# Fitting a Minibinder to YqfC

A tyrosine sits on one strand of YqfC, a sporulation protein from Bacillota, offering a binder both an aromatic ring and a hydroxyl group. Nearby lie isoleucines, a pair of loop asparagines and several acidic side chains. We approach this surface with a 66-residue minibinder that contacts it through two helices.

Target sequence: MSKFNNFRSKLADELEIPNNALSDNFELRMHGNKKVIIENHLGIKVYDENMVCIKTNDQDITIKGSKFKIEEINNYKVIVKGNIKEIIFSMKE

Starting binder: SREEEKRALLERINSLYNEVKEFIRLSREARAAGELSEEEVEERKETVRRYNEAMQEALERHNPLQ

The predicted pose of the binder on its target:
């Protein structure tokens, strides 16, 4: 009990984001053309069946396609499921 | 309408995101300044978890079946 909790607490600090995932960099991973995982986001700008737009520090990420659903969201990660046709990176400003 | 429901979902999620982002920022500053006990740090972490759970619950209420 305490051993497992200590290990968990040491690795999962919700007030700290791992240094390799810090601040100015988002990470985007794809599983085929059906799922995209975005880490280090700044919220959701658009959520529609044909478009999801995710804010990040330097640029907005626009995902175009069909049948989009956000599968998971928290303060660090968002997972979008659907048929992905385009991913567009737009500079802020 | 469906469009209004999606707009309300986004407003809810983004509001929760903005709140937790600010809460994390303030909590990091307080911890760095030595102003939080270990118990208070754990309470702050649990608050972050509750914000994340609220975001997920709002999303799942909108999409109850996959």
């Amino acid at each position: 009990m305490s051993k497992f909790n200590n290990f968990r607490s040491k690795l999962a600090d919700e007030l700290e984001i791992p240094n390799n995932a810090l601040s100015d960099n988002f990470e985007l991973r794809m599983h085929g053309n059906k799922k995209v995982i975005i880490e280090n986001h700044l919220g959701i700008k658009v959520y529609d069946e044909n478009m999801v737009c995710i804010k990040t520090n330097d640029q907005d990420i626009t995902i175009k396609g069909s049948k989009f659903k956000i599968e998971e969201i928290n303060n660090y990660k968002v997972i979008v499921k659907g048929n992905i046709k385009e991913i567009i990176f737009s500079m802020k400003e | 309408s469906r469009e209004e429901e999606k707009r309300a979902l986004l407003e809810r999620i983004n509001s929760l995101y903005n709140e937790v982002k600010e809460f994390i920022r303030l909590s990091r500053e307080a911890r760095a300044a030595g102003e939080l006990s270990e118990e208070e740090v754990e309470e702050r972490k649990e608050t972050v978890r509750r914000y994340n759970e609220a975001m997920q619950e709002a999303l799942e209420r909108h999409n109850p079946l996959q």

Every structure here is a model, and every verdict on binding is a prediction drawn from it, not a measurement. Each candidate makes one substitution in the best design so far and is compared with that design.

## 1. Asn52Glu

Q: Asn52, on the binder's second helix, packs against target Asn74 and Asn75 and hydrogen-bonds to both the backbone and side chain of Asn75. What does Asn52Glu do?

A: Predicted affinity decreases. Glutamate keeps the hydrogen bonds, but neither it nor binder Met55 packs against target Asn75. The longer, charged side chain probably fits this neutral loop less snugly.

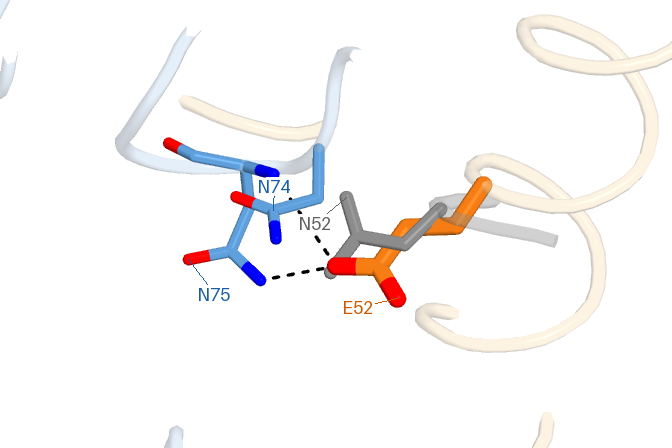
Asn52Glu beside target Asn74 and Asn75, with the old side chain in gray, the new one in orange and target residues in blue. These views use one predicted model apiece and draw its polar contacts as dashes; only those that persist from model to model count as bonds in the text.

## 2. Glu60Asp

Q: Binder Glu60, also on the second helix, has no steady contact with the target. Does shortening it with Glu60Asp matter?

A: The prediction is about the same. Aspartate makes no steady contact either, though binder Asn63 gains a hydrogen bond to the backbone of target Ile70. Glu60 stays.

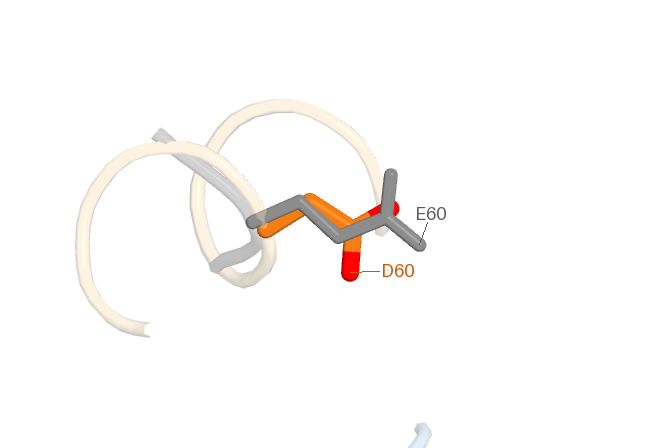
Glu60Asp, with no target residue close enough to draw.

## 3. Met55Thr

Q: Met55 reaches from the binder's second helix to pack against target Asn74 and Asn75. How does Met55Thr fare?

A: It comes out far behind in the prediction. Threonine only grazes target Ile73 and loses both asparagines. A short, branched side chain likely cannot cover the surface that flexible methionine does.

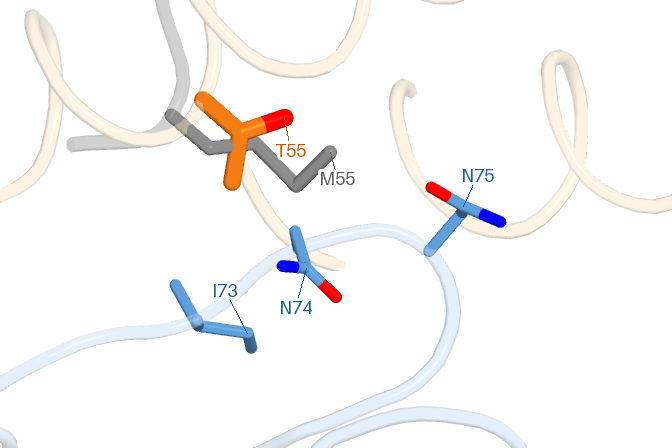
Met55Thr near target Ile73, Asn74 and Asn75.

## 4. Leu9Trp

Q: Leu9, on the binder's first helix, rests against target Tyr47. What happens with the larger ring of Leu9Trp?

A: This candidate is a poorer predicted binder. Tryptophan still meets Tyr47, but neighboring binder Leu10 loses its packing against target Val46 and Tyr47. The extra bulk may push that neighbor out of position.

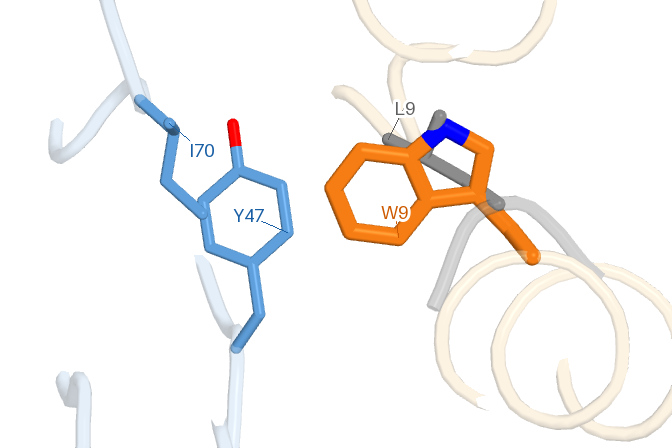
Leu9Trp near target Tyr47 and Ile70.

## 5. Gln56Ile

Q: From the second helix, binder Gln56 hydrogen-bonds to the backbone of target Glu71 and Ile73 and packs against Glu72. What is the effect of Gln56Ile?

A: The substitution is computed to be unfavorable. Isoleucine merely brushes target Ile73, and the hydrogen bonds disappear. An exposed strand edge offers polar backbone groups, which an amide can satisfy and a hydrocarbon cannot.

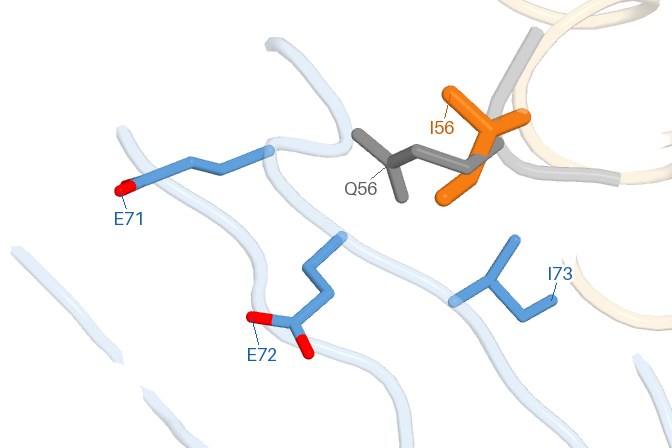
Gln56Ile beside target Glu71, Glu72 and Ile73.

## 6. Lys45Asn

Q: Binder Lys45, on the second helix, lies along target Asp13, Glu14 and Leu15. Where does Lys45Asn leave the design?

A: It comes out behind in the prediction. Asparagine keeps the Leu15 contact and hydrogen-bonds to the backbone of target Glu14 and Glu16. However, binder Ser27 and Arg28 stop packing against Leu15, and binder Arg31 loses its salt bridge to Asp13. This acidic stretch probably prefers a long, positive side chain.

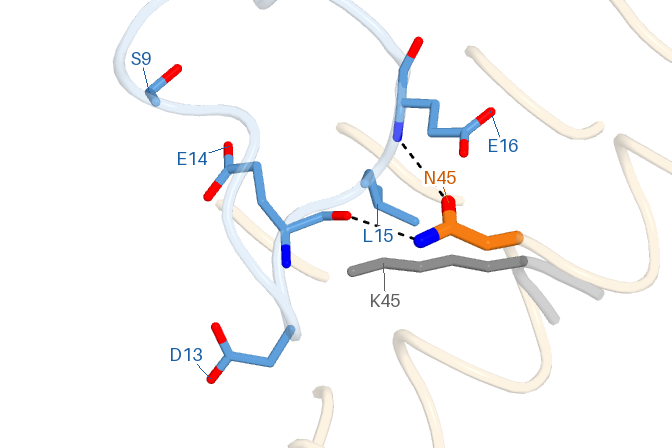
Lys45Asn near target Ser9, Asp13, Glu14, Leu15 and Glu16.

## 7. Lys6Arg

Q: Lys6, early in the binder's first helix, forms a salt bridge with target Asp48. Does Lys6Arg, which keeps the charge, make a difference?

A: Predicted affinity barely moves. Arginine packs against Asp48 without forming the salt bridge, suggesting that this ion pair contributes little. The starting sequence remains the best design so far.

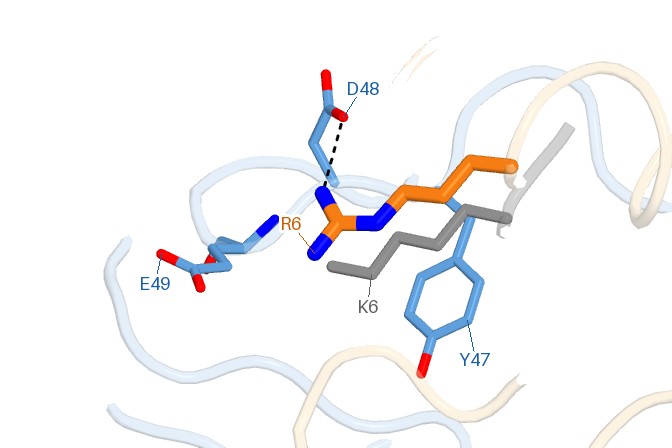
Lys6Arg near target Tyr47, Asp48 and Glu49.

## 8. Tyr17His

Q: Tyr17, on the binder's first helix, packs against target His41, Leu42 and Asn75 and hydrogen-bonds to the His41 backbone. What follows from Tyr17His?

A: Predicted affinity increases. Histidine keeps those contacts and adds a hydrogen bond to the backbone of target Asn75. Binder Ile13 also gains packing against target Ile44, and binder Val20 against Asn75. The compact ring, with a nitrogen on either side, seems well suited to bridging the two loops. His17 is carried forward.

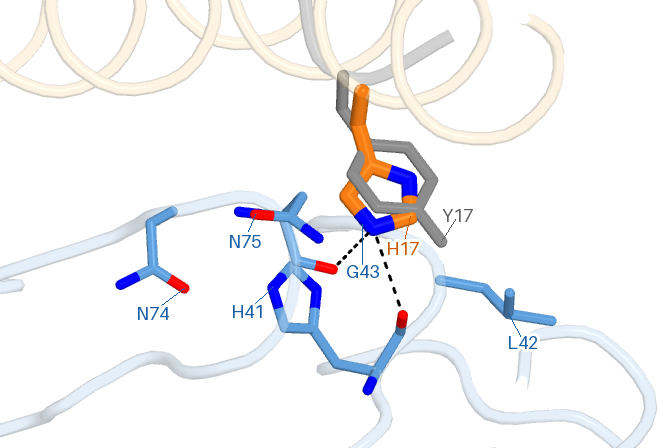
Tyr17His among target His41, Leu42, Gly43, Asn74 and Asn75.

## 9. Glu60Asp with His17

Q: Binder Glu60 still has no steady target contact. How does Glu60Asp behave now that His17 is in place?

A: Again the prediction is essentially level. Aspartate finds no steady partner, so the length of this acid seems to matter little. Glu60 is retained.

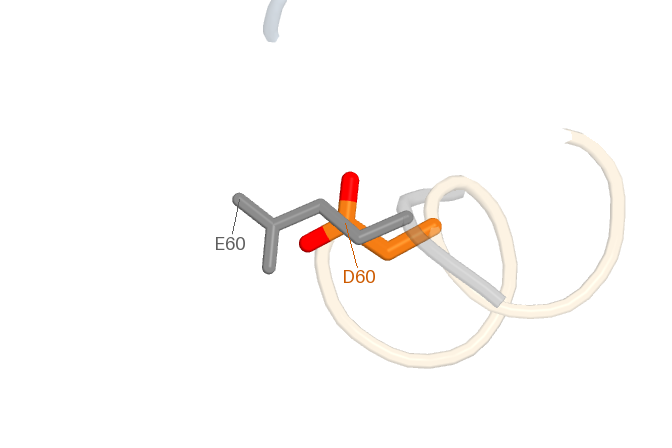
Glu60Asp in the His17 design, with no target residue near enough to show.

## 10. Gln56Arg

Q: Binder Gln56 hydrogen-bonds to the backbone of target Glu71 and Ile73 and touches Glu72. What does a positive charge, Gln56Arg, do beside these glutamates?

A: The result is a poorer predicted binder. Arginine makes no steady target contact, and binder Asn63 loses its hydrogen bond to target Tyr47. As with isoleucine, losing glutamine's fit to the strand backbone is the likely cost.

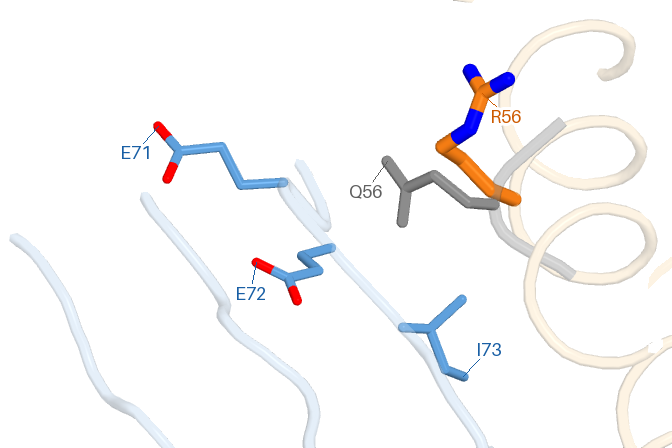
Gln56Arg beside target Glu71, Glu72 and Ile73.

## 11. Met55Lys

Q: Binder Met55 covers target Asn74 and Asn75. How does Met55Lys, similarly long and flexible but charged, compare?

A: Predicted affinity decreases sharply. Lysine packs against Asn74 and hydrogen-bonds to its backbone, but leaves Asn75. Binder Leu9, Leu10 and Ile13 also lose contacts with the target. Taken with the threonine result, this suggests the position needs both reach and nonpolar character.

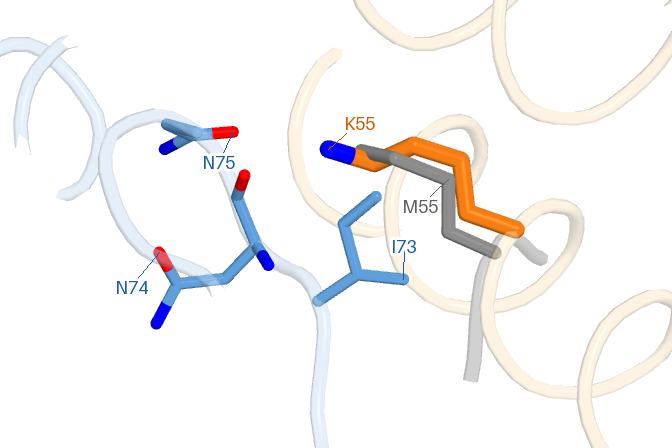
Met55Lys near target Ile73, Asn74 and Asn75.

## 12. Leu59Lys

Q: Leu59, on the binder's second helix, packs against target Ile70, Glu72 and Ile73. What comes of Leu59Lys?

A: It is computed to be strongly unfavorable. Lysine still touches both isoleucines and hydrogen-bonds to the backbone of target Glu71, but the binder's first helix loses packing against target Ile44, Val46 and Tyr47. Placing a charge against a hydrophobic patch probably costs more than the hydrogen bond returns.

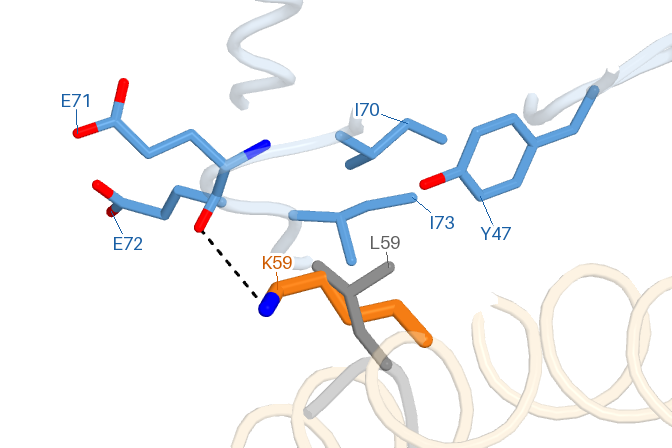
Leu59Lys among target Tyr47, Ile70, Glu71, Glu72 and Ile73.

## 13. Lys21Met

Q: Binder Lys21, on the first helix, leans on target Leu42. What changes when Lys21Met removes its charge?

A: The two designs are about even in the prediction. Methionine packs against target Asn75 instead of Leu42, apparently trading one contact for another of similar worth. Lys21 stays.

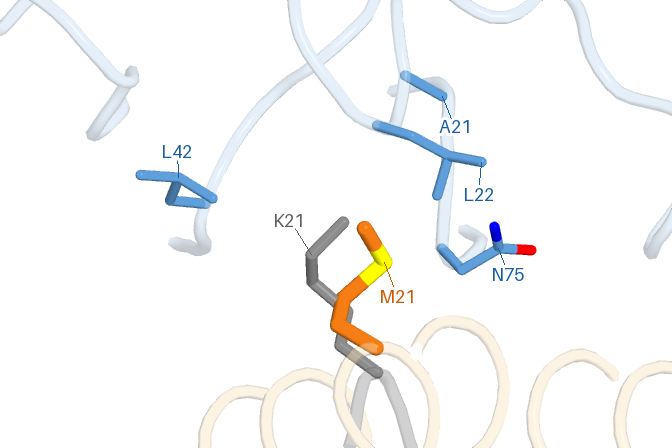
Lys21Met near target Ala21, Leu22, Leu42 and Asn75.

## 14. Leu10Tyr

Q: Leu10, on the binder's first helix, nestles against target Ile44, Val46 and Tyr47. What does Leu10Tyr bring?

A: This candidate is a much poorer predicted binder. Tyrosine keeps the same neighbors and adds a hydrogen bond to the Tyr47 backbone, so the contacts do not explain the drop. One possibility is that the rigid ring strains a space that fits leucine.

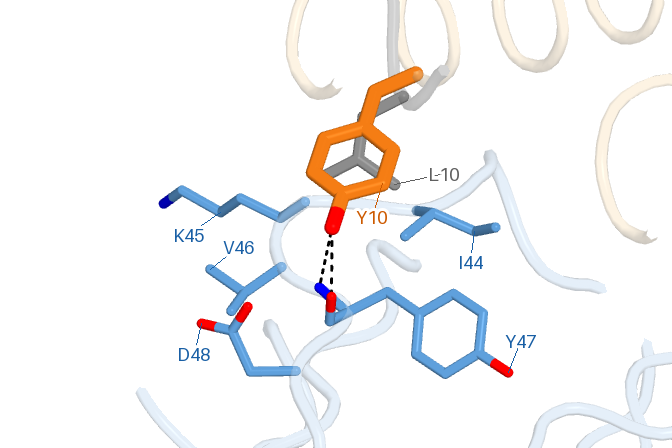
Leu10Tyr beside target Ile44, Lys45, Val46, Tyr47 and Asp48.

## 15. Val48Arg

Q: Binder Val48, on the second helix, packs against target Glu14. How does Val48Arg play out next to that acid?

A: Predicted affinity is roughly unchanged. Arginine forms a salt bridge with Glu14 and touches target Asn75, but binder Arg49 loses its own bridge to Glu14. One arginine seems simply to replace the other, and Val48 is kept.

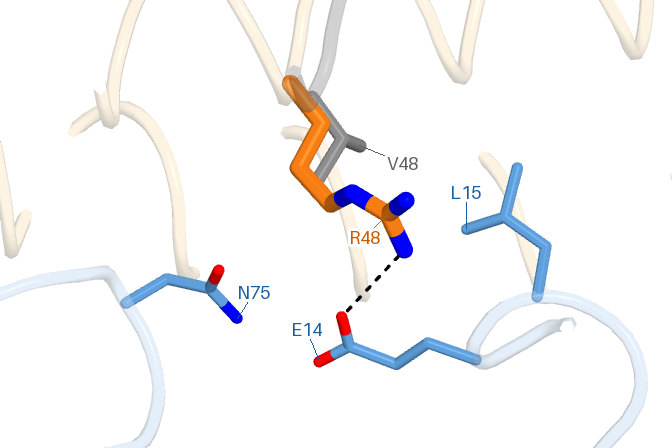
Val48Arg near target Glu14, Leu15 and Asn75.

## 16. His62Tyr

Q: His62, near the end of the binder's second helix, makes only glancing contact with target Tyr47. What is the outcome of His62Tyr?

A: It comes out ahead in the prediction. The new tyrosine packs against Tyr47 and hydrogen-bonds to its backbone, and binder Gln66 gains a bond to that backbone too. Some first-helix packing is lost, including binder Leu9 against Tyr47, but the longer aromatic side chain probably more than compensates. Tyr62 joins His17 in the best design so far.

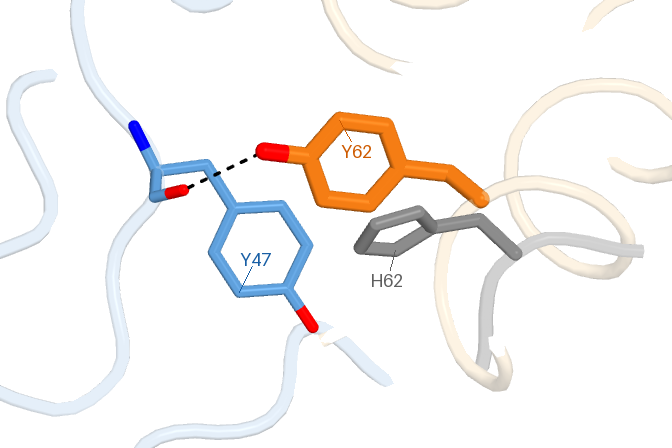
His62Tyr beside target Tyr47.

## 17. Ile13Thr

Q: Ile13, on the binder's first helix, lightly touches target Ile44 and Ile73. What does the smaller, more polar Ile13Thr do?

A: Predicted affinity decreases steeply. Threonine only skims Ile73. Binder Asn63 loses its hydrogen bonds to target Tyr47 and Ile70, and binder Gln66 loses its bond to Tyr47. Ile13's direct contacts hardly explain so large an effect; it may help hold the binder's helices in position.

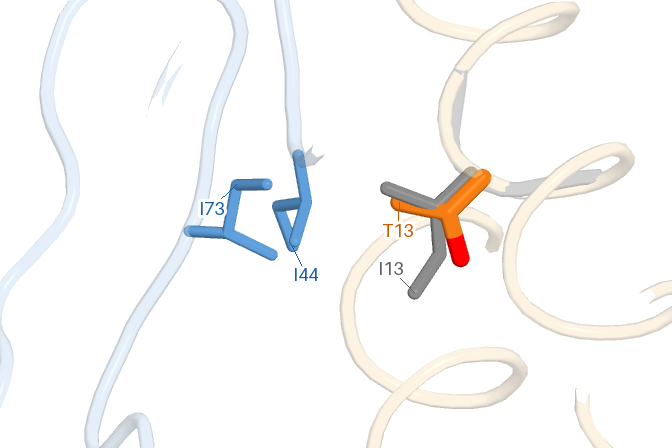
Ile13Thr near target Ile44 and Ile73.

## The resulting design

The best design overall carries Tyr17His and His62Tyr. It is a far better predicted binder than the starting design, and its interface is modelled with confidence.

Final binder: SREEEKRALLERINSLHNEVKEFIRLSREARAAGELSEEEVEERKETVRRYNEAMQEALERYNPLQ

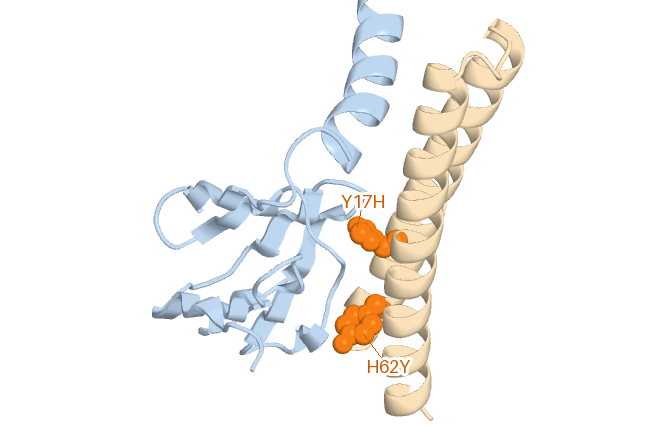
The whole final complex, with the target in pale blue, the binder in pale orange and the side chains that differ from the start as orange spheres.

## What YqfC wants from a binder

The predictions favor a nonpolar center. Binder Leu10 lies against target Ile44 and Tyr47, Leu59 covers target Ile70 and Ile73, and Met55 reaches across target Asn74 and Asn75. Isoleucine is also preferred over threonine at binder position 13, despite its light contact.

Around that center, they favor side chains that hydrogen-bond to exposed target backbone. Binder His17 bridges target His41 and Asn75, binder Asn52 holds Asn75, and binder Gln56 pairs with target Glu71 and Ile73. Binder Tyr62 gives target Tyr47 both packing and a hydrogen bond. Binder Asn14 and Asn63 bond to the target as well, though neither is varied here.

At the target's acidic helix, lysine is favored over asparagine at binder position 45, where it ends up paired with target Asp13. Binder positions 6, 21, 48 and 60 tolerate the substitutions tried, with no clear predicted gain.

The models argue against lysine at binder positions 55 and 59, threonine at 13 and 55, bulky rings at 9 and 10, and replacing the neutral amides at 52 and 56. An added hydrogen bond or salt bridge is not enough by itself: the predictions favor new contacts made where a side chain's size and polarity also suit its surroundings.